Side-chain changes in a minibinder against a Rhizobium HicB family antitoxin

The surface covered by the binder lay toward the C-terminal end of the target, a HicB family antitoxin from a Rhizobium toxin-antitoxin system. It consisted of two helical stretches joined by a short loop, with phenylalanine and leucine side chains exposed among charged ones. All structures and outcomes described here were computed predictions, untested by experiment.

Target sequence: MNAVTIQIPDDMHESVKAIAAEKGVDVATLLIDVTESIIREHDAEMRFRKRAEFGAGHDDEALALLRRK

Starting minibinder, 88 residues: SLIQNVYRAAAELEGKLDDPKASKEQIKEAFDNAVDAIAAVAKNVPDRAIVQFYLLGVRPLIVRSRELEVDADYEKLARLFEEYKPPQ

Computed backbone of the complex, before any changes:
């Protein structure tokens, strides 16, 4: 487990605390959830791009697959 | 964003296809959600190369859905790609 330290403006800090309180979690939990979302979204994009790169030049085959009985 | 919704929907579909406990109905729902996400981008970003990129990005998932005999909305997706197919 590692720690990451950031410095943020006071009004941003107050806003993050307020959002966390509204959600019923502490700031650390809120930031972990956001970080997991960032990673998940990046991974989804990278997997999509990888699939598309493997399929390059096979557009007619892909369309034919959609039209099979 | 609309584009990120495509990536997310495709990842969810892939996850259902990888899950041996997923039903055909769950796979159909994930597939149709991916089609809807692609349709939303095509409507707002009418770039033929981008739409073709999306077809290629889901092509292996189409193969897997067909192999499992999932009754997904393949025709809706086909019509989107015919409408935006690049000229040859």
């Amino acid at each position: 487990m590692n720690a990451v330290t950031i410095q943020i403006p006071d009004d941003m800090h107050e806003s993050v605390k307020a959002i966390a309180a509204e959600k019923g979690v502490d700031v650390a939990t809120l930031l972990i959830d956001v970080t997991e979302s960032i990673i998940r979204e990046h991974d989804a994009e990278m997997r999509f791009r990888k699939r598309a790169e493997f399929g390059a030049g096979h557009d007619d085959e892909a369309l034919a697959l959609l039209r099979r009985k | 964003s609309l584009i990120q919704n495509v990536y997310r929907a495709a990842a969810e579909l892939e996850g259902k296809l990888d899950d041996p406990k997923a039903s055909k109905e769950q796979i159909k729902e994930a597939f149709d959600n991916a089609v809807d996400a692609i349709a939303a981008v095509a409507k707002n970003v009418p770039d033929r190369a981008i739409v073709q990129f999306y077809l290629l990005g889901v092509r292996p998932l189409i193969v897997r859905s067909r192999e499992l005999e999932v009754d997904a909305d393949y025709e809706k997706l086909a019509r989107l790609f015919e409408e935006y197919k690049p000229p040859q």

Binder helix 1 lay against the target from E41 to R51, helix 3 ran along it from F48 to R68, and helix 4 met target L63, L66 and R67. Each trial was built on the best design so far, called the working design, and compared with it. Changes were carried forward only when they improved on it.

The first trial, E75D, shortened a helix 4 glutamate that lay against target R67 and formed a salt bridge with it. Once E75D was in the sequence, predicted affinity was about the same. Aspartate kept the salt bridge but not the packing, which suggested that this packing mattered little.

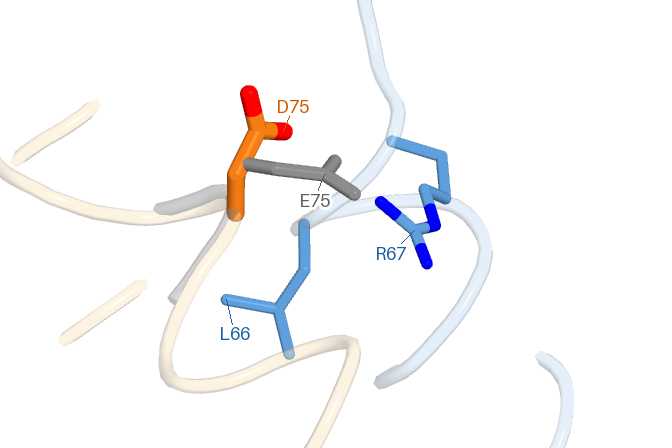
E75D beside target L66 and R67, with the old side chain gray, the new one orange and target residues blue. The close-ups each come from a single predicted structure, whose polar contacts are dashed; the text follows the consensus of the predictions, so the two can differ.

Trial 2 was A10M+E14D+R79V+K85V. On binder helix 1, A10 touched target F48 and E14 paired with target R47 and R51. Further along, binder R79 grazed target R67 and binder K85 paired with target D60. After these changes, the binder was predicted to bind far more loosely, and no reliable complex emerged. Crowding by methionine and weakened salt bridges were both plausible causes, but could not be separated.

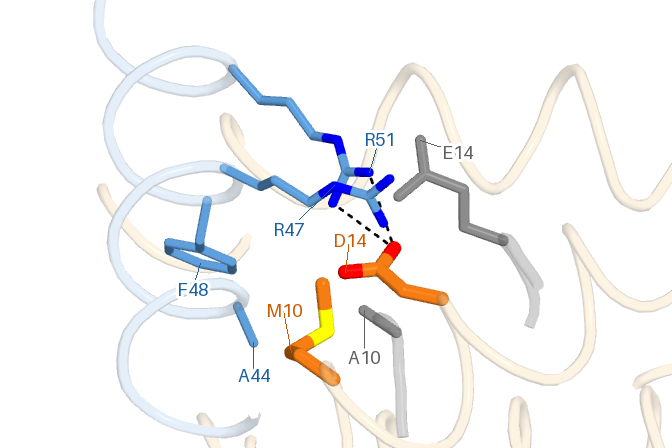
E14D and A10M with target A44, R47, F48 and R51.

Trial 3 was I62F+V63I+R66Q+R79E. On helix 3, I62 rested on target L65 and L66, V63 touched target L65, and R66 hydrogen-bonded to the target backbone at L65, L66 and R68. Binder R79 hardly reached target R67. With this set in the binder, computed affinity fell. The binding geometry was uncertain, though the set may have disturbed the fit around the target's leucines.

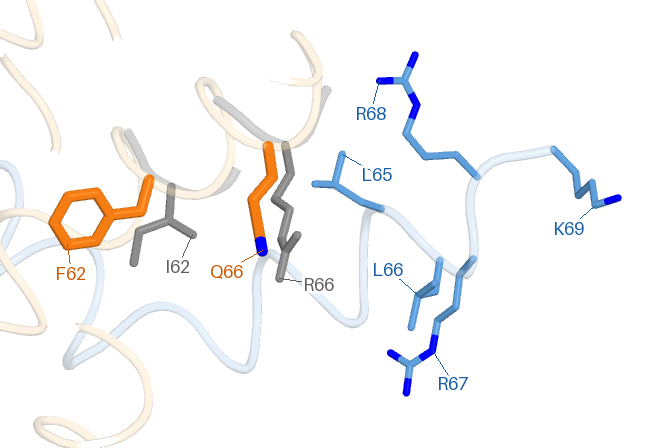
R66Q and I62F with target L65, L66, R67, R68 and K69.

Trial 4, G57D, replaced a helix 3 glycine whose backbone hydrogen-bonded to target R51. As I read the prediction, G57D was a large loss for binding. The binder could not be placed with confidence. Having no side chain, glycine lets helices approach closely, and there was probably no room for aspartate, despite its attraction to arginine.

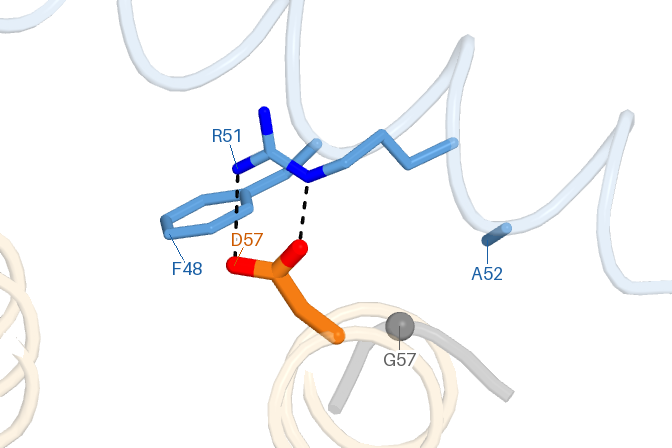
G57D with target F48, R51 and A52.

Trial 5, G15A, replaced a helix 1 glycine that had no lasting contact with the target. The variant was predicted to preserve affinity. Alanine also stayed off the target, which probably explained the result. Elsewhere, binder Q4 lost a hydrogen bond to target E41 at no apparent cost.

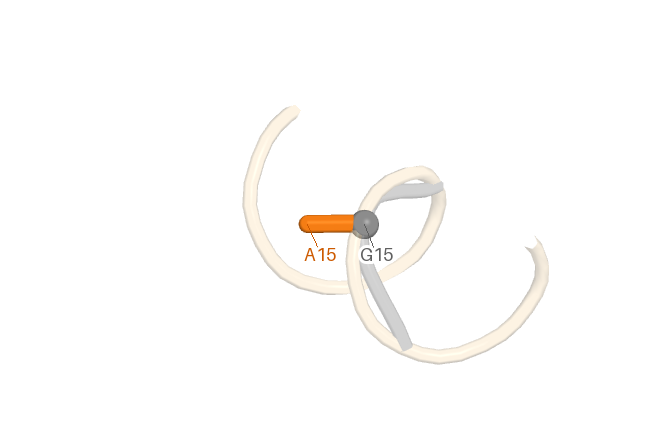
G15A, with no target residue near enough to draw.

Trial 6, R66I, replaced the binder arginine that reached the backbone of target L65, L66 and R68. With isoleucine in the sequence, expected affinity was lower, and the model gave no dependable arrangement. Backbone carbonyls at the end of a helix are free to accept hydrogen bonds, and the likely problem was that an isoleucine side chain cannot donate any.

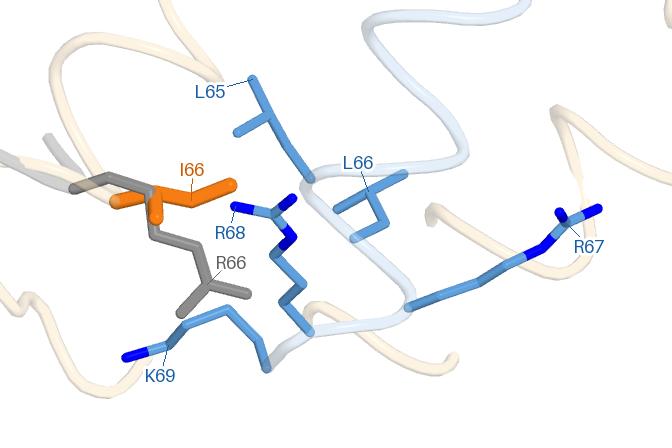
R66I with target L65, L66, R67, R68 and K69.

Trial 7 was Q52R+P60L+E75D+A78E. On helix 3, Q52 hydrogen-bonded to target D59 and P60 touched target R51. On helix 4, E75 paired with target R67 and A78 sat against target L66 and R67. After these changes, modelled binding was looser. Binder R52 and E78 formed salt bridges with target D59 and R67 respectively, and binder L60 reached target F54. However, binder D75 made no steady contact, and helix 3 lost packing at target F48, A52 and A62. The new charge pairs apparently did not offset a poorer fit, though no single change could be blamed.

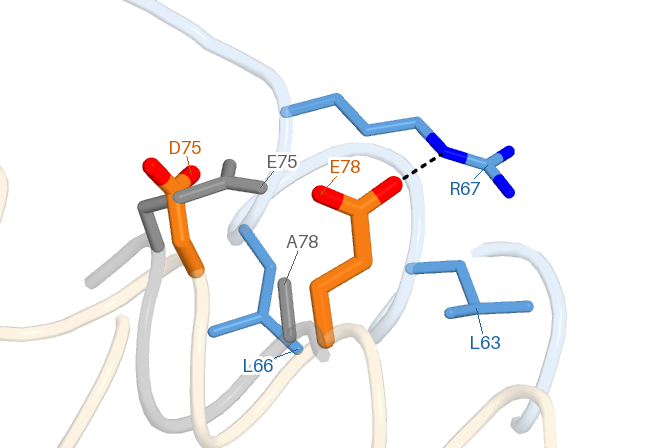
A78E and E75D with target L63, L66 and R67.

Trial 8 was Y7Q+L56N+R66L+R79Q. Binder Y7 covered target A44, E45 and F48, and binder L56 covered target A52, G55 and D59. Binder R66 held the target backbone, while R79 only brushed target R67. When these changes went in, predicted affinity dropped. There were no trustworthy contacts to inspect. The loss of R66 was a suspect, given trial 6, but the other changes may have contributed.

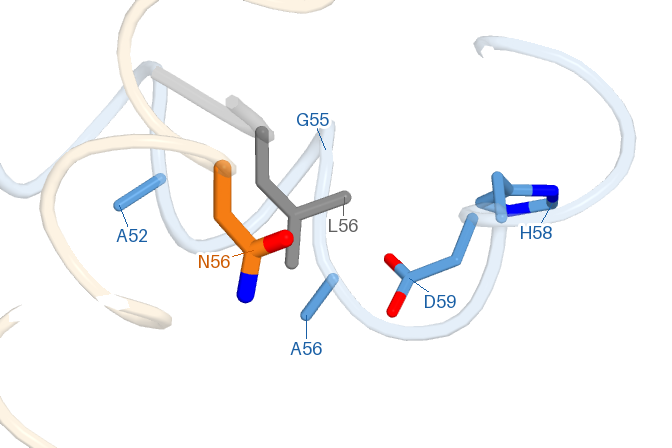
L56N with target A52, G55, A56, H58 and D59.

Trial 9, A78I, enlarged the helix 4 alanine facing target L66 and R67. I read A78I as a loss for predicted binding. Isoleucine touched the same residues, and binder F81 and P86 gained contacts with target A62 and D59. Yet binder L55 left target A62, binder I62 left target L65, and binder E75 lost its salt bridge. The extra bulk seemed to shift how the binder sat.

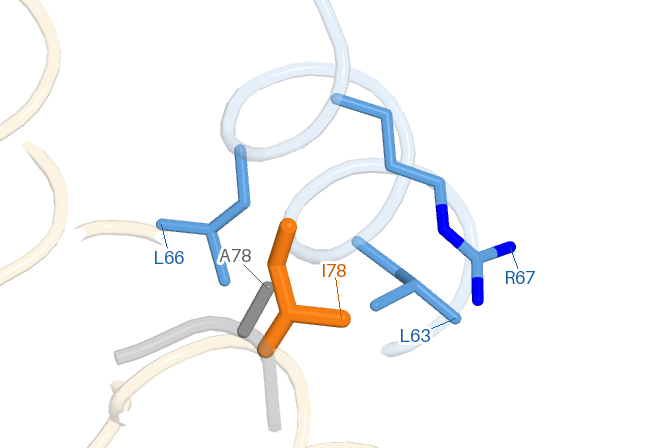
A78I with target L63, L66 and R67.

Trial 10 was Q4R+F53L+R66K+A78E. Binder Q4 hydrogen-bonded to target E41, and binder F53 lay on target F48, R49 and A52. Binder R66 and A78 met the target around L66. This variant was predicted to lower affinity greatly, and it yielded no convincing complex. Losing the aromatic ring, shortening the hydrogen-bond donor at 66 or crowding position 78 could each have played a part.

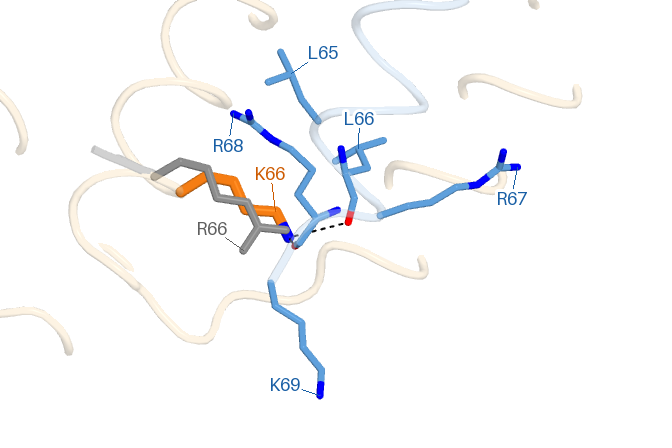
R66K with target L65, L66, R67, R68 and K69.

Trial 11, still made on the starting sequence, was R59Y. This helix 3 arginine lay against target H58 and A62 and formed a salt bridge with target E61. Once R59Y was in place, predicted affinity was higher, and the variant became the working design. Tyrosine contacted target G55, H58, E61 and A62, while binder F81 replaced L55 against target A62. A broad ring apparently suited the region around the target's loop better than a flexible charged chain, whose salt bridge must compete with water.

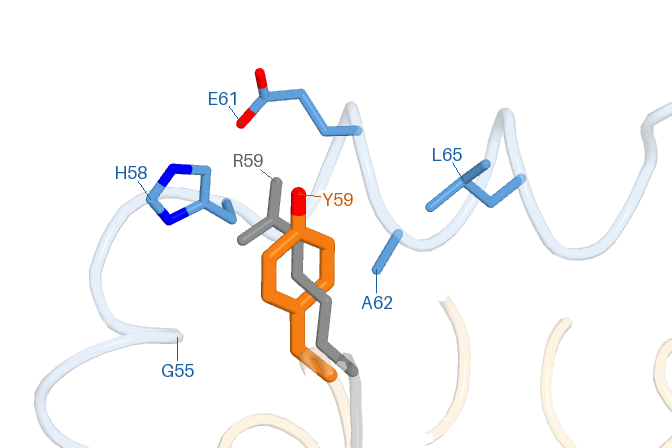
R59Y with target G55, H58, E61, A62 and L65.

Trial 12, Y54A, removed a helix 3 ring that leaned on target F48. After Y54A, the binder was predicted to bind more tightly, and the change was kept. Alanine scarcely reached target F48, but binder L56 gained packing against target A52 and A56, and binder R66 gained a backbone hydrogen bond to target R68. Binder Q52 lost its hydrogen bond to target D59, and binder E82 its contact with target L63. Removing the ring may have let helix 3 settle better along the target.

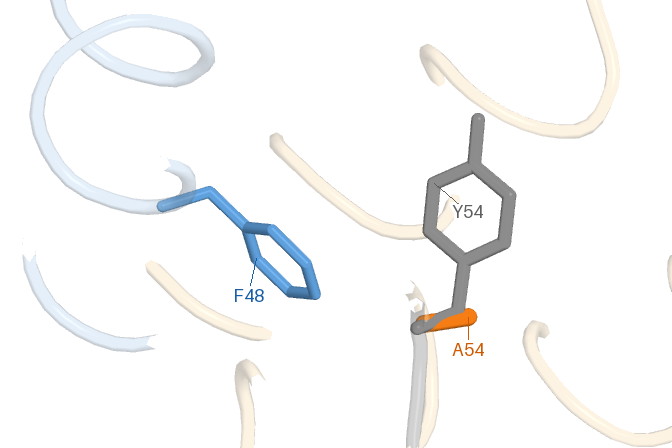
Y54A with target F48.

Trial 13 made R66Q alone. The binder arginine now lay against target R68, close to its like charge, while still bonding to the backbone of target L65, L66 and R68. With glutamine there, computed affinity fell. Only the hydrogen bond to the backbone of target L65 remained. Arginine's reach and multiple donors seemed to outweigh any repulsion.

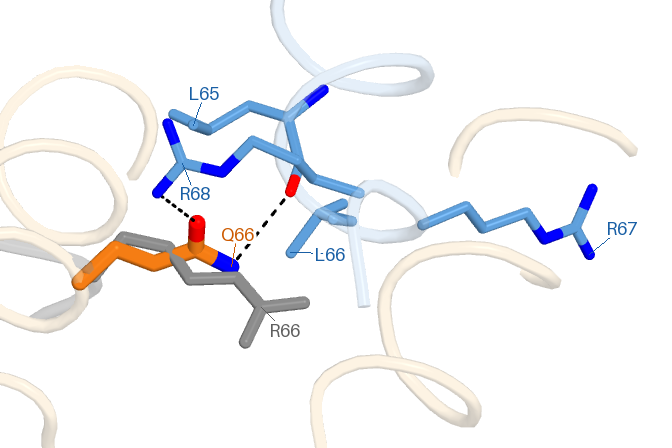
R66Q with target L65, L66, R67 and R68.

Trial 14, A78L, returned to the binder alanine against target L66 and R67. As I saw it, this was a predicted loss for binding. Leucine kept those neighbors, but binder R66 lost its added backbone bond to target R68, and binder E14 stopped packing against target R47. As with isoleucine, a larger side chain appeared to unsettle contacts well beyond its own site.

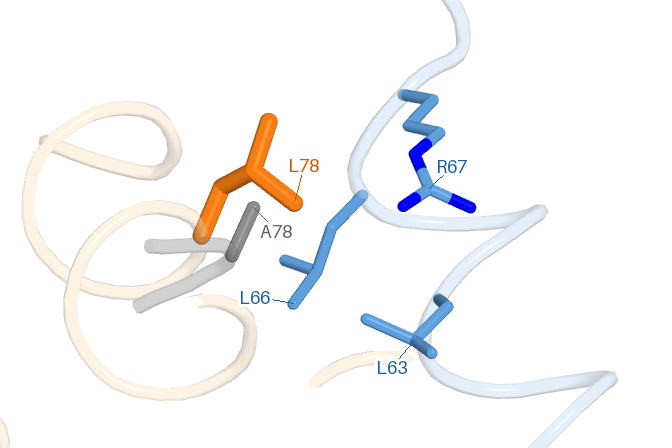
A78L with target L63, L66 and R67.

Trial 15, V6A, trimmed a helix 1 valine that touched target F48. The model classed the variant as affinity-preserving, and it was not kept. Alanine made only glancing contact with that ring. Binder A11 and E82 gained packing against target A44 and L63, while binder E14 lost its packing against target R47. Valine's contribution was probably small or easily offset.

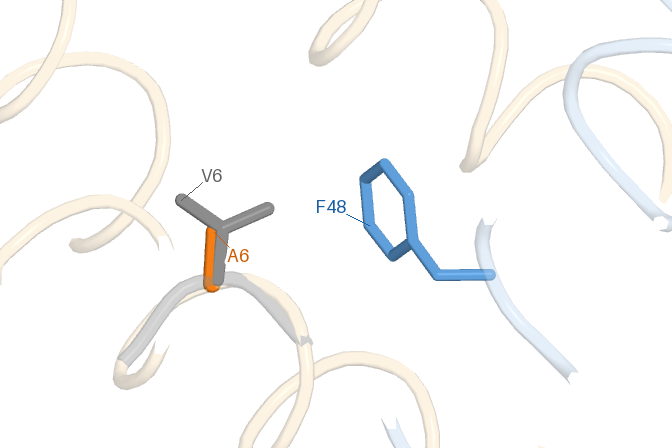
V6A with target F48.

Trial 16 was G15A+L56N+P60L+E75D. In the binder, G15 had no steady partner, L56 touched target A52, G55 and A56, P60 touched target R51, and E75 paired with target R67. Once these changes were in, expected affinity was higher, and all entered the working design. Binder A15 stayed off the target, N56 and D75 kept their predecessors' partners, and L60 reached target F54 as well as R51. Binder E82 also regained target L63.

Leucine offered a plausible explanation, since it added nonpolar contact and replaced a proline, which tends to strain helices. However, P60L was never tried alone, and both it and L56N had appeared in unfavorable sets, so the credit belonged to the combination.

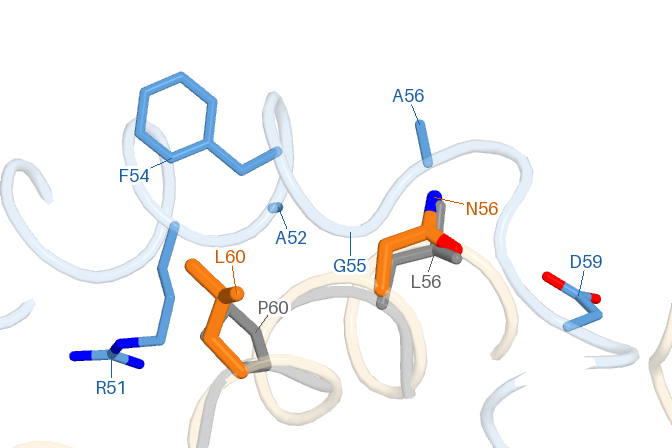
L56N and P60L with target R51, A52, F54, G55, A56 and D59.

Trial 17, D75L, replaced the binder aspartate paired with target R67. After D75L, the binder was predicted to bind about as before, and the working design stayed as it was. Leucine only skimmed target L66, the salt bridge was gone, and binder A78 lost contact with target R67. The charge at 75 seemed dispensable, perhaps because binder E82 also paired with that arginine.

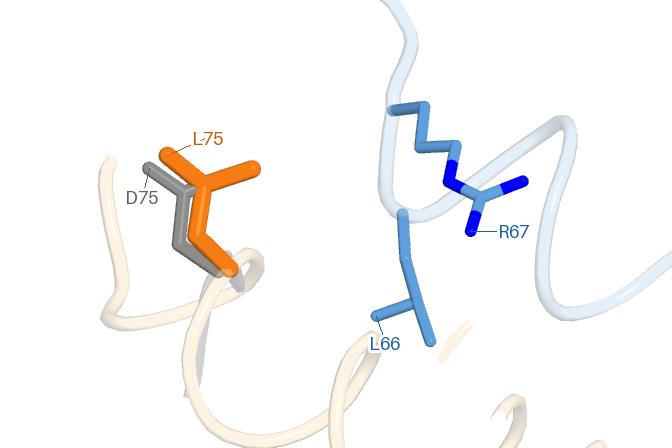
D75L with target L66 and R67.

The best design overall was therefore that of trial 16, carrying G15A+Y54A+L56N+R59Y+P60L+E75D. It was predicted to bind far better than the start, and its interface was modelled with confidence.

Final sequence: SLIQNVYRAAAELEAKLDDPKASKEQIKEAFDNAVDAIAAVAKNVPDRAIVQFALNGVYLLIVRSRELEVDADYDKLARLFEEYKPPQ

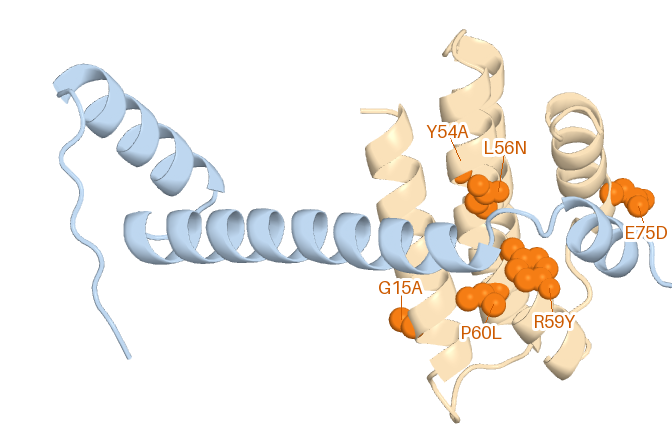
The final complex, with the target pale blue, the binder pale orange and side chains that differ from the start as orange spheres.

Against this target, the predictions favored a closely fitting helix 3, with glycine at 57 beside target R51, tyrosine at 59 against target H58 and its neighbors, and arginine at 66 bonding to the target backbone. They preferred alanine to tyrosine at binder position 54, and alanine to isoleucine or leucine at 78. Asparagine at 56 and leucine at 60 were favored as part of a set.

The rest of the modelled interface was not probed by single changes. Binder Y7, A10 and F53 surrounded target F48, and binder I62, Y74, L77 and F81 gave target L66 a largely nonpolar setting. Binder R8, E14, E82 and K85 supplied opposite charges for target E41, the R47 and R51 pair, R67 and D60, respectively.

Binder positions 6, 15 and 75 tolerated the single changes tried. The predictions argued against aspartate at 57, added bulk at 78 and any of the tested replacements for arginine at 66, and they suggested that a close fit was worth more here than an extra salt bridge.